Substitutions at the interface between a nanobody and a bacterial SCP2 domain

The starting design is a 116-residue nanobody that sits against helices and an adjoining strand of a bacterial SCP2 domain-containing protein. Every structure and binding effect here is a computational prediction, not a measurement.

Target: MATFNDLKSGLETAFVPEGAEGVEATIQINIEDLTNFYVDINDGNLTVEEGEHADPGLTLTFDSQETMEKVFSGDQQAAMGAFMQGKVKFSGDMGLGQKLGSVFKAPE

Starting nanobody: QLQLVESGGGLVQAGGSLRLSCTASGSAALMGWFRQGPGKEREFVAVIVVSDGSTYYVDSVKGRFTISRDNAKNTLYLQMNSLKSEDTAVYYCAARVDDPDNTRYWGKGTRVTVSS

Predicted starting complex, target first:
């Protein structure tokens, strides 16, 4: 089981500031029975905070950490498969979800 | 409750083309196609994000298949070109609606057989 601090560190390590130039996005990420946090991307800057944002552009709710890791792996087939299989709930602007591929590098 | 009705399946020679249609009875947030070959698990093929028209494909069909949607008719299409025997499957229309659970709906499927 990861903690919020483990997830935050992973996102900070994977973040690609050059891919985030001109990107403005606030994405609420909920992981059932684990943690809720939000990611704010503002013109090359990343903020990751535990809790709930008052007005996110997109909310993603994952059934597990494993599902979240698959979606953020950069594998479009796995990500869209998880969405279509119901392992991810979503609300808001799905176009913000597409931008995640340019702002976080795939893990090695 | 959302109903999805597929059509357009059939027998086609390898290298040929076929167009699948799926008519939806209401609105969805995501619409897409899955397929299930003999003895295999159902696999993702393609999806369109209804709000902005973005499309995503599994690598094995990229460049050969095109997903599209007619918003006025609530109809989803899959244009399948350069068909291979590996594309033989039952093709399912699927949708996720924008409710709190993102309720998922499936069609009954339409069979595509690609002969060598």
């Amino acid at each position: 089981m990861a903690t919020f601090n483990d997830l935050k560190s992973g996102l900070e390590t994977a973040f690609v500031p050059e891919g985030a130039e001109g990107v403005e996005a606030t994405i609420q990420i909920n992981i059932e029975d684990l943690t809720n946090f939000y990611v704010d991307i503002n013109d090359g800057n990343l903020t990751v905070e535990e809790g709930e944002h008052a007005d996110p552009g997109l909310t993603l709710t994952f059934d597990s950490q494993e599902t979240m890791e698959k979606v953020f792996s950069g594998d479009q087939q796995a990500a869209m498969g998880a969405f279509m299989q119901g392992k991810v709930k979503f609300s808001g602007d799905m176009g913000l979800g597409q931008k995640l591929g340019s702002v976080f590098k795939a893990p090695e | 409750q959302l109903q999805l009705v597929e059509s357009g399946g059939g027998l086609v020679q390898a290298g040929g083309s076929l167009r699948l249609s799926c008519t939806a009875s209401g609105s969805a947030a995501l619409m897409g196609w899955f397929r299930q070959g003999p003895g295999k698990e159902r696999e993702f093929v393609a999806v369109i994000v209804v709000s902005d028209g973005s499309t995503y494909y599994v690598d094995s069909v990229k460049g050969r298949f095109t997903i599209s949607r007619d918003n006025a008719k609530n109809t989803l299409y899959l244009q399948m070109n350069s068909l291979k025997s590996e594309d033989t499957a039952v093709y399912y229309c699927a949708a996720r609606v924008d409710d709190p659970d993102n309720t998922r709906y499936w069609g009954k499927g339409t069979r595509v057989t690609v002969s060598s």

Residues are numbered sequentially along each chain, not by an antibody scheme, and belong to the nanobody unless marked as the target's.

The middle of the interface is hydrophobic. A29, L30 and F34 together cover target F83, M84 and F90, while F44, V47 and Y56 lie against target M80. Polar contacts surround this patch. R96, N102 and R104 hydrogen-bond to the target's backbone, S54 and Y56 bond to target Q98, and D101 forms a salt bridge with target K89. Each round is judged against the incumbent, the best design so far.

Round 1 makes A29->M and R104->Q, and computed binding stays about level. Methionine rests on target F90 as alanine did. Glutamine keeps the hydrogen bond to the backbone of target M84, but loses the bond to target Q85 and the packing on both. The two effects may be small or may cancel, and the starting design remains the incumbent.

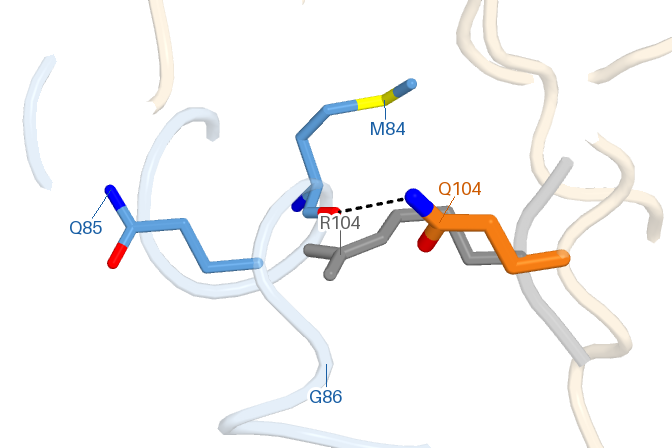
R104->Q beside target M84, Q85 and G86, with the old side chain gray, the new one orange and target residues blue. Only one of the repeated predictions is pictured each time, with dashes for its possible hydrogen bonds; the text goes by what most predictions agree on, which may be fewer bonds.

With S54->K and A94->F in round 2, computed binding goes down. S54 bonded to target Q98 and A94 only grazed target M84. The variant cannot be placed reliably, so its contacts are unknown, and both substitutions are dropped.

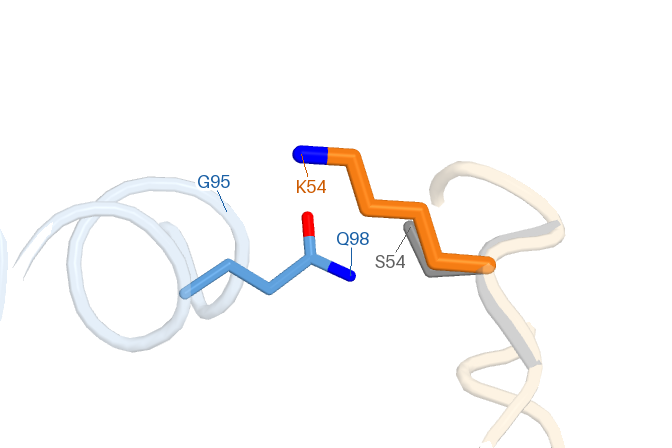
S54->K near target G95 and Q98, with the variant overlaid on the earlier pose.

Round 3 tests A94->F alone, and computed binding goes down, again without a dependable pose. This substitution is therefore harmful by itself, perhaps because the space beside target M84 cannot hold an aromatic ring.

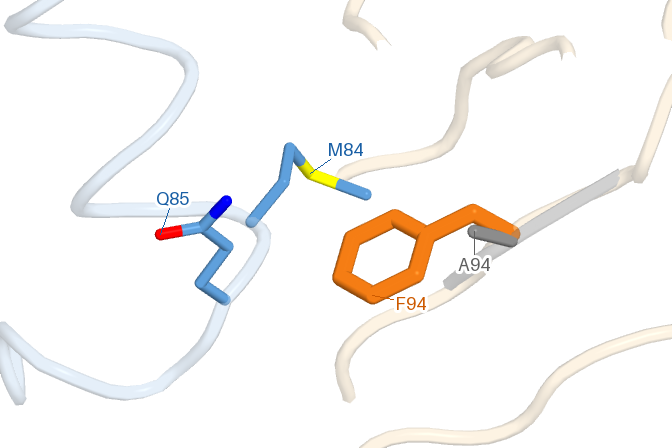
A94->F near target M84 and Q85, with the variant overlaid on the earlier pose.

In round 4, R104->N sends computed binding down. Arginine lay against target M84 and Q85 and bonded to their backbone, whereas the variant has no clear placement. Asparagine may be too short to reach this backbone, which the longer glutamine still could.

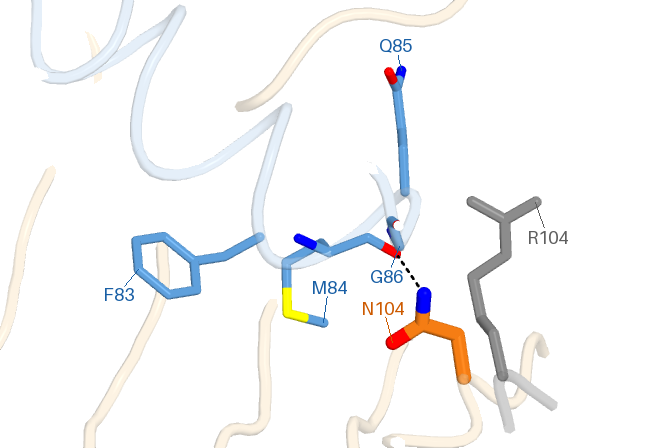
R104->N beside target F83, M84, Q85 and G86.

Round 5 pairs N102->D with R104->L, and computed binding goes down. Both original residues bonded to the target's backbone, N102 at target F90. Neither new side chain can donate a hydrogen bond, a plausible cause, although the pose is uncertain and the effects cannot be separated.

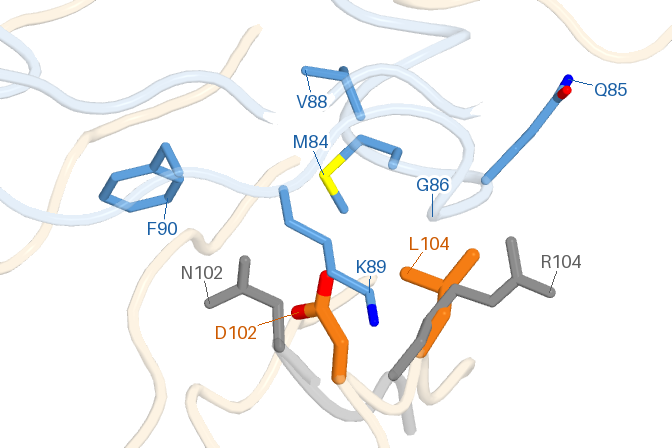
N102->D and R104->L with target M84, Q85, K89 and F90.

Round 6 brings R96->I and R104->K, and computed binding goes up. Isoleucine keeps the packing on target M84 and F90, while the backbone bond to target F83 passes from R96 to K104. The lysine stays against target M84 but gives up the other contacts of R104. D98 now touches target F90 and bonds to the backbone of target G92, and N102 leans on target K89, which loses its salt bridge with D101. A hydrophobic side chain at 96 probably suits this nonpolar patch better than a partly buried charge, though the two substitutions arrive together. Both enter the new incumbent.

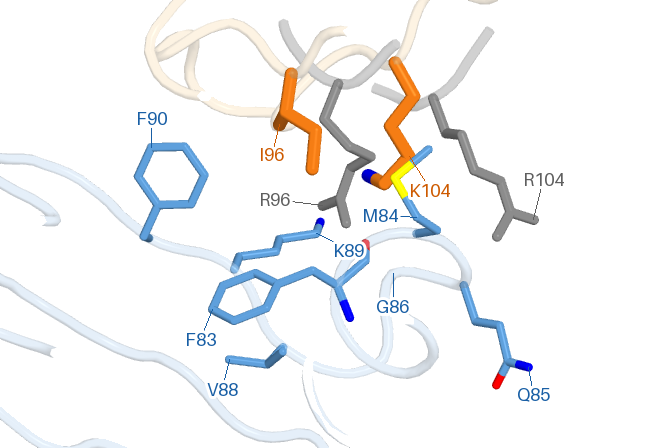
R96->I and R104->K with target F83, M84, Q85 and F90.

After S54->N and N102->H in round 7, computed binding goes down. Position 54 loses its bond to target Q98. Histidine retains the backbone bond to target F90 and reaches target M94, but the nanobody shifts, and A29, I96 and D98 all leave target F90. Uncovering that ring may cost more than new packing on target M84 returns.

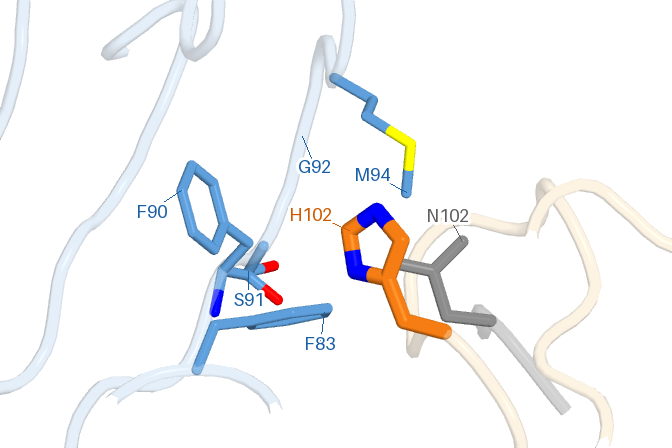
N102->H near target F83, F90 and M94, with the old binder overlaid on the new pose.

Round 8 tries N102->Y, and computed binding goes down. Asparagine fitted against target K89 and F90 while bonding to the strand's backbone. No trustworthy pose emerges with tyrosine, whose large ring presumably cannot reproduce the fit of a small amide.

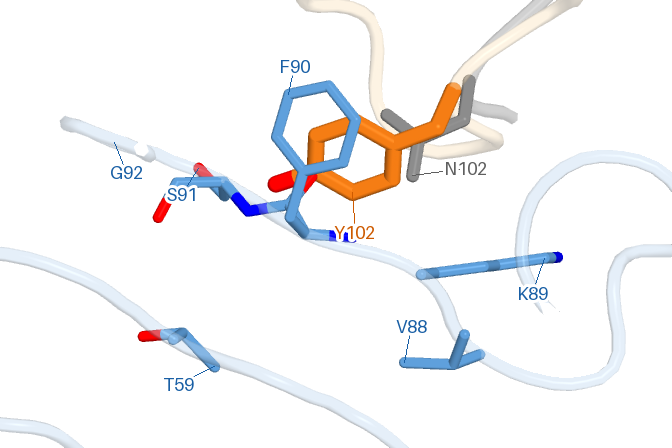
N102->Y near target K89, F90 and S91, with the variant overlaid on the earlier pose.

In round 9, D52->N sends computed binding up. Aspartate only brushed target G95 and Q98, and in the starting design it lay near the like charge of target D93. Asparagine bonds to the backbone of target G95. The likely benefit is a hydrogen-bond donor in place of an unfavorable charge, with almost no change in size. N52 joins I96 and K104 in the incumbent.

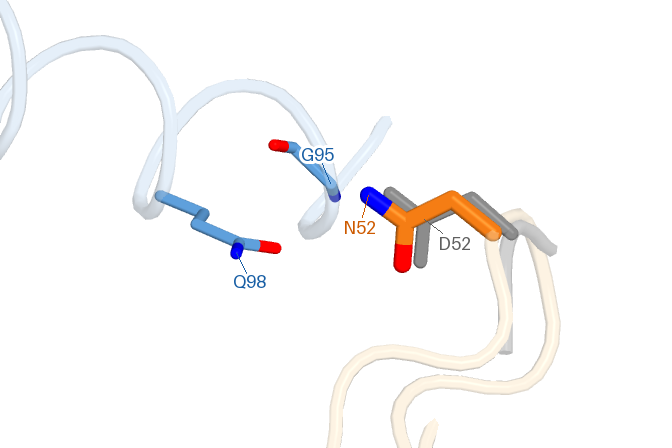
D52->N beside target G95 and Q98.

Round 10 reverses a charge with D98->K, and computed binding goes down sharply. Lysine still touches target F90 but loses the backbone bond to target G92. L30 also leaves target F90, V49 leaves target M94, and S51 loses a bond to target D93. New bonds from N52 and Y56 to target Q98 do not compensate. Aspartate appears to help seat the nanobody against this target loop.

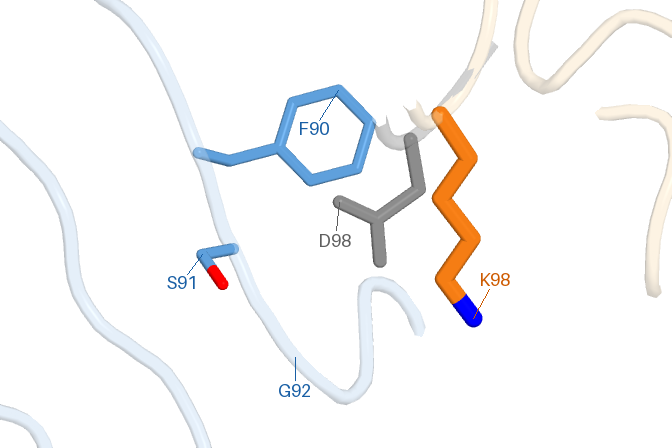
D98->K beside target F90, S91 and G92.

With K104->R in round 11, computed binding goes down. In this incumbent, lysine simply rests on target M84. Arginine does so too and adds a backbone bond there, but D98 loses its bond to target G92. The local gain seems to come at a greater cost elsewhere.

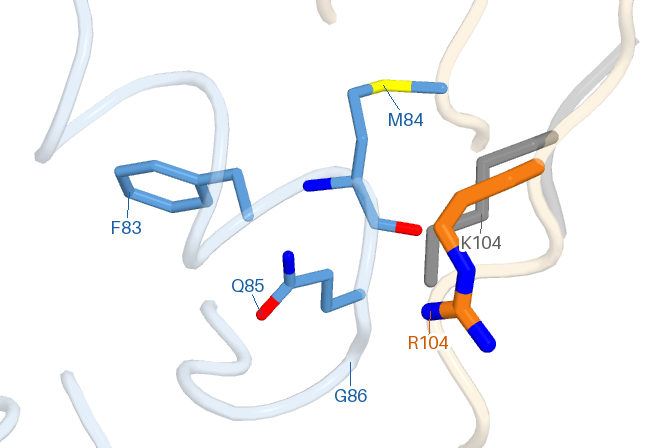
K104->R beside target F83, M84, Q85 and G86.

Round 12 combines S54->D and D98->F, and computed binding goes far down, leaving no reliable pose. S54 had little contact with target Q98, whereas D98 made a bond to target G92 that a phenylalanine side chain cannot. That loss would agree with round 10, although the new charge at 54 may also contribute.

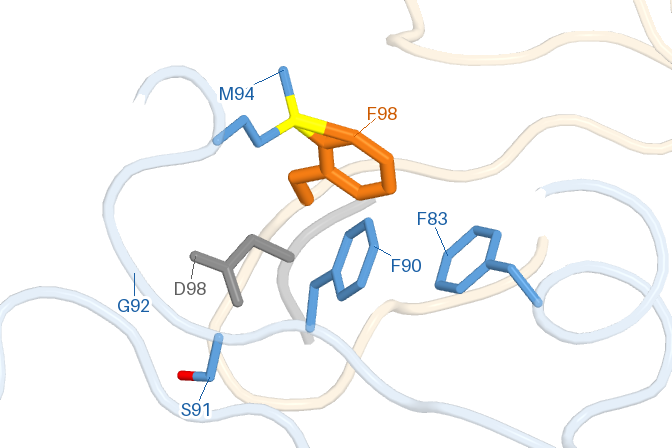
D98->F among target F83, F90, G92 and M94.

Round 13 makes N52->D and K104->R, and computed binding goes down. Position 52 loses its bond to target G95. Arginine bonds to the backbone of target F83 and V88, but the bond from D98 to target G92 again disappears. Both residues have already proved the poorer choice in single comparisons.

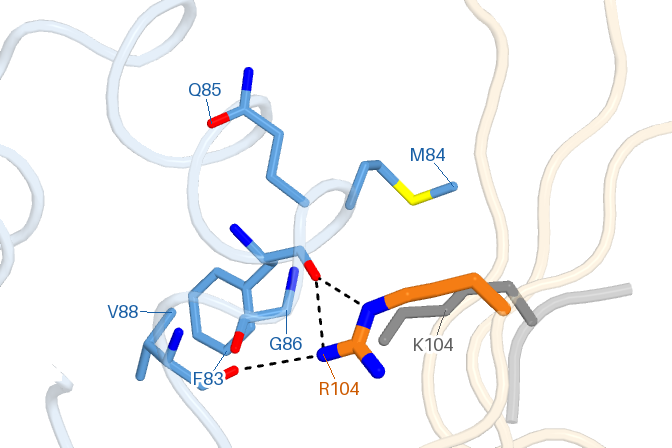
K104->R with target F83, M84 and V88.

In round 14, P100->S leaves computed binding essentially unchanged. Either residue only skims target K89, which suggests that the position contributes little. I96 gains contact with target F83 without clear benefit, and the incumbent keeps proline.

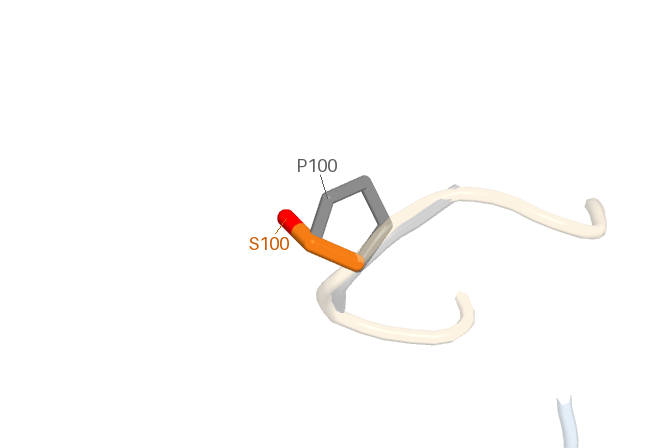
P100->S, with no target residue close enough to be drawn.

When round 15 introduces A29->L and K104->R, computed binding goes down. Leucine reaches target F83 as well as F90, and arginine bonds to the backbone of target M84 and Q85. However, the nanobody moves, taking L30 off target F90 and F44 off target Q77 and M80. Since K104->R is unfavorable alone, the part played by leucine is unclear.

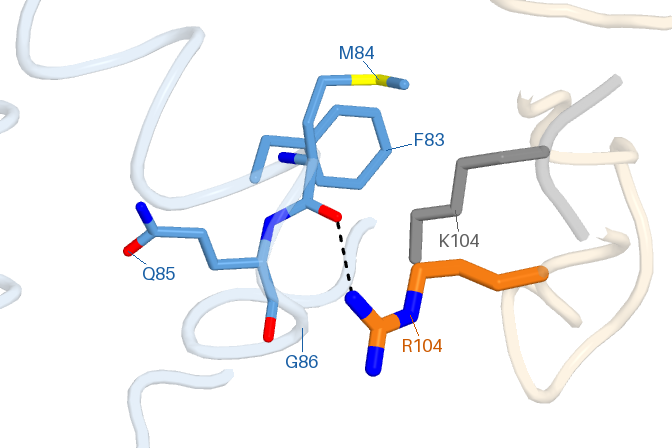
K104->R near target F83, M84 and Q85.

Round 16 makes S51->R and N102->I, and computed binding goes down steeply. Serine bonded to target D93 and asparagine to the backbone of target F90. The variant has no dependable pose, but arginine is much bulkier than serine and isoleucine has no polar group, so both bonds may be lost.

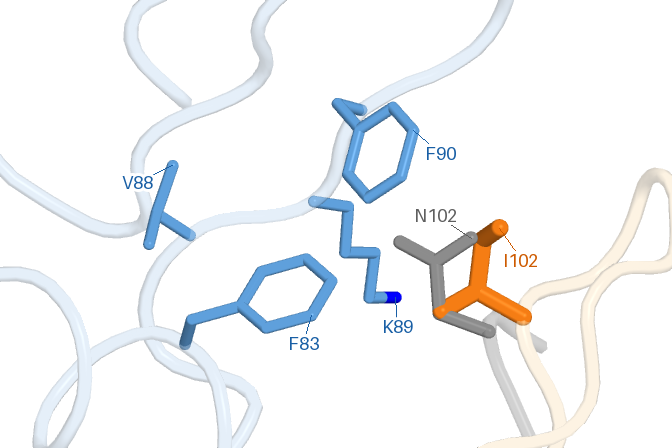
N102->I beside target F83, V88, K89 and F90.

With S54->G and Y56->R in round 17, computed binding goes up. Glycine, like the incumbent's serine, hardly meets target Q98. Tyrosine lay against target Q76, whereas arginine spans target Q76 and Q98 and bonds to the backbone of the latter. F44 gains a backbone bond to target Q77 as Y57 loses one to target Q76. A long, flexible donor plausibly suits this polar edge, though glycine may share the credit. Both pass into the incumbent.

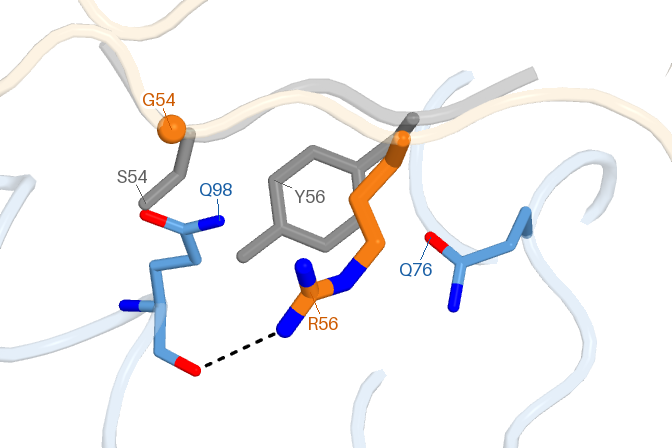
Y56->R and S54->G beside target Q76 and Q98.

Round 18 tries G54->H and N102->Q, and computed binding goes down by a wide margin. The variant cannot be positioned with confidence. Glutamine keeps the amide, but its extra carbon may spoil the fit on target K89 and F90. Histidine could also crowd target Q98, which glycine scarcely touched.

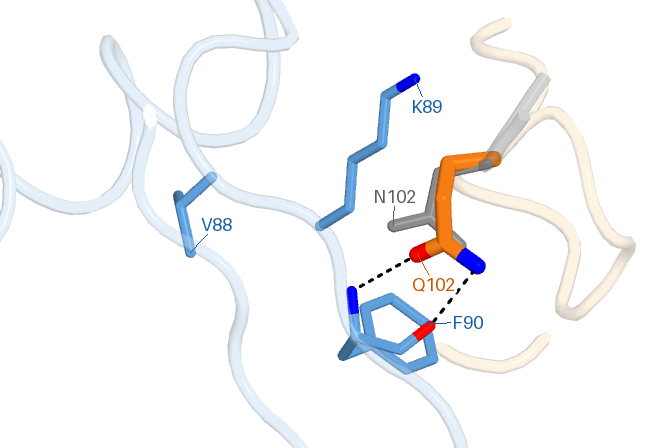
N102->Q beside target V88, K89 and F90.

In round 19, R56->Y and K104->R take computed binding far down. Tyrosine lies against target Q76 and Q98 but lacks the backbone bond to the latter. New bonds from R104 to target F83 and from Y57 to target Q76 do not offset the change. The fall is larger than with K104->R alone in an earlier incumbent, which suggests that R56 matters without isolating it.

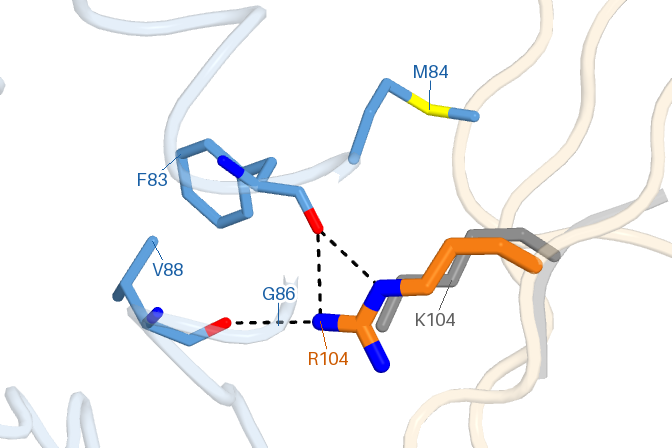
K104->R with target F83, M84, G86 and V88.

The best design overall is the incumbent from round 17, carrying D52->N, S54->G, Y56->R, R96->I and R104->K. Its computed binding is far above that of the start, and its interface is predicted with moderate confidence.

Final nanobody: QLQLVESGGGLVQAGGSLRLSCTASGSAALMGWFRQGPGKEREFVAVIVVSNGGTRYVDSVKGRFTISRDNAKNTLYLQMNSLKSEDTAVYYCAAIVDDPDNTKYWGKGTRVTVSS

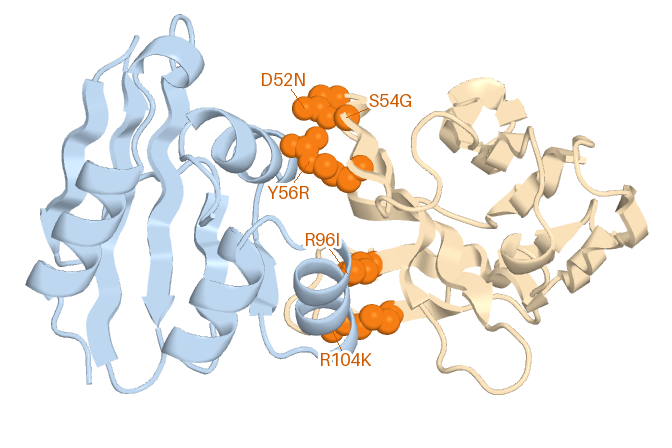
The whole final complex, with the target pale blue, the binder pale orange and side chains that differ from the start as orange spheres.

The predictions favor a binder that covers target M80, M84, F90 and M94 with nonpolar side chains. Here A29, L30, F34, F44, V47, V49, I96 and W106 supply that surface. Around it, they favor polar residues of closely matched length that bond to the target's backbone: neutral N52 at target G95, D98 at target G92, N102 at target F90, and the long R56, accompanied by G54, at target Q98. S51 adds a bond to target D93, and with I96 present, lysine is preferred to arginine at 104, beside target M84.

The predictions disfavor an aromatic ring at 94, aspartate at 52, a short amide at 104 and the tested replacements of D98. Every variant that replaces N102 also fares worse, though only tyrosine is tested alone. An added contact is not expected to help if it comes with uncovering target F90 or losing the bond to target G92.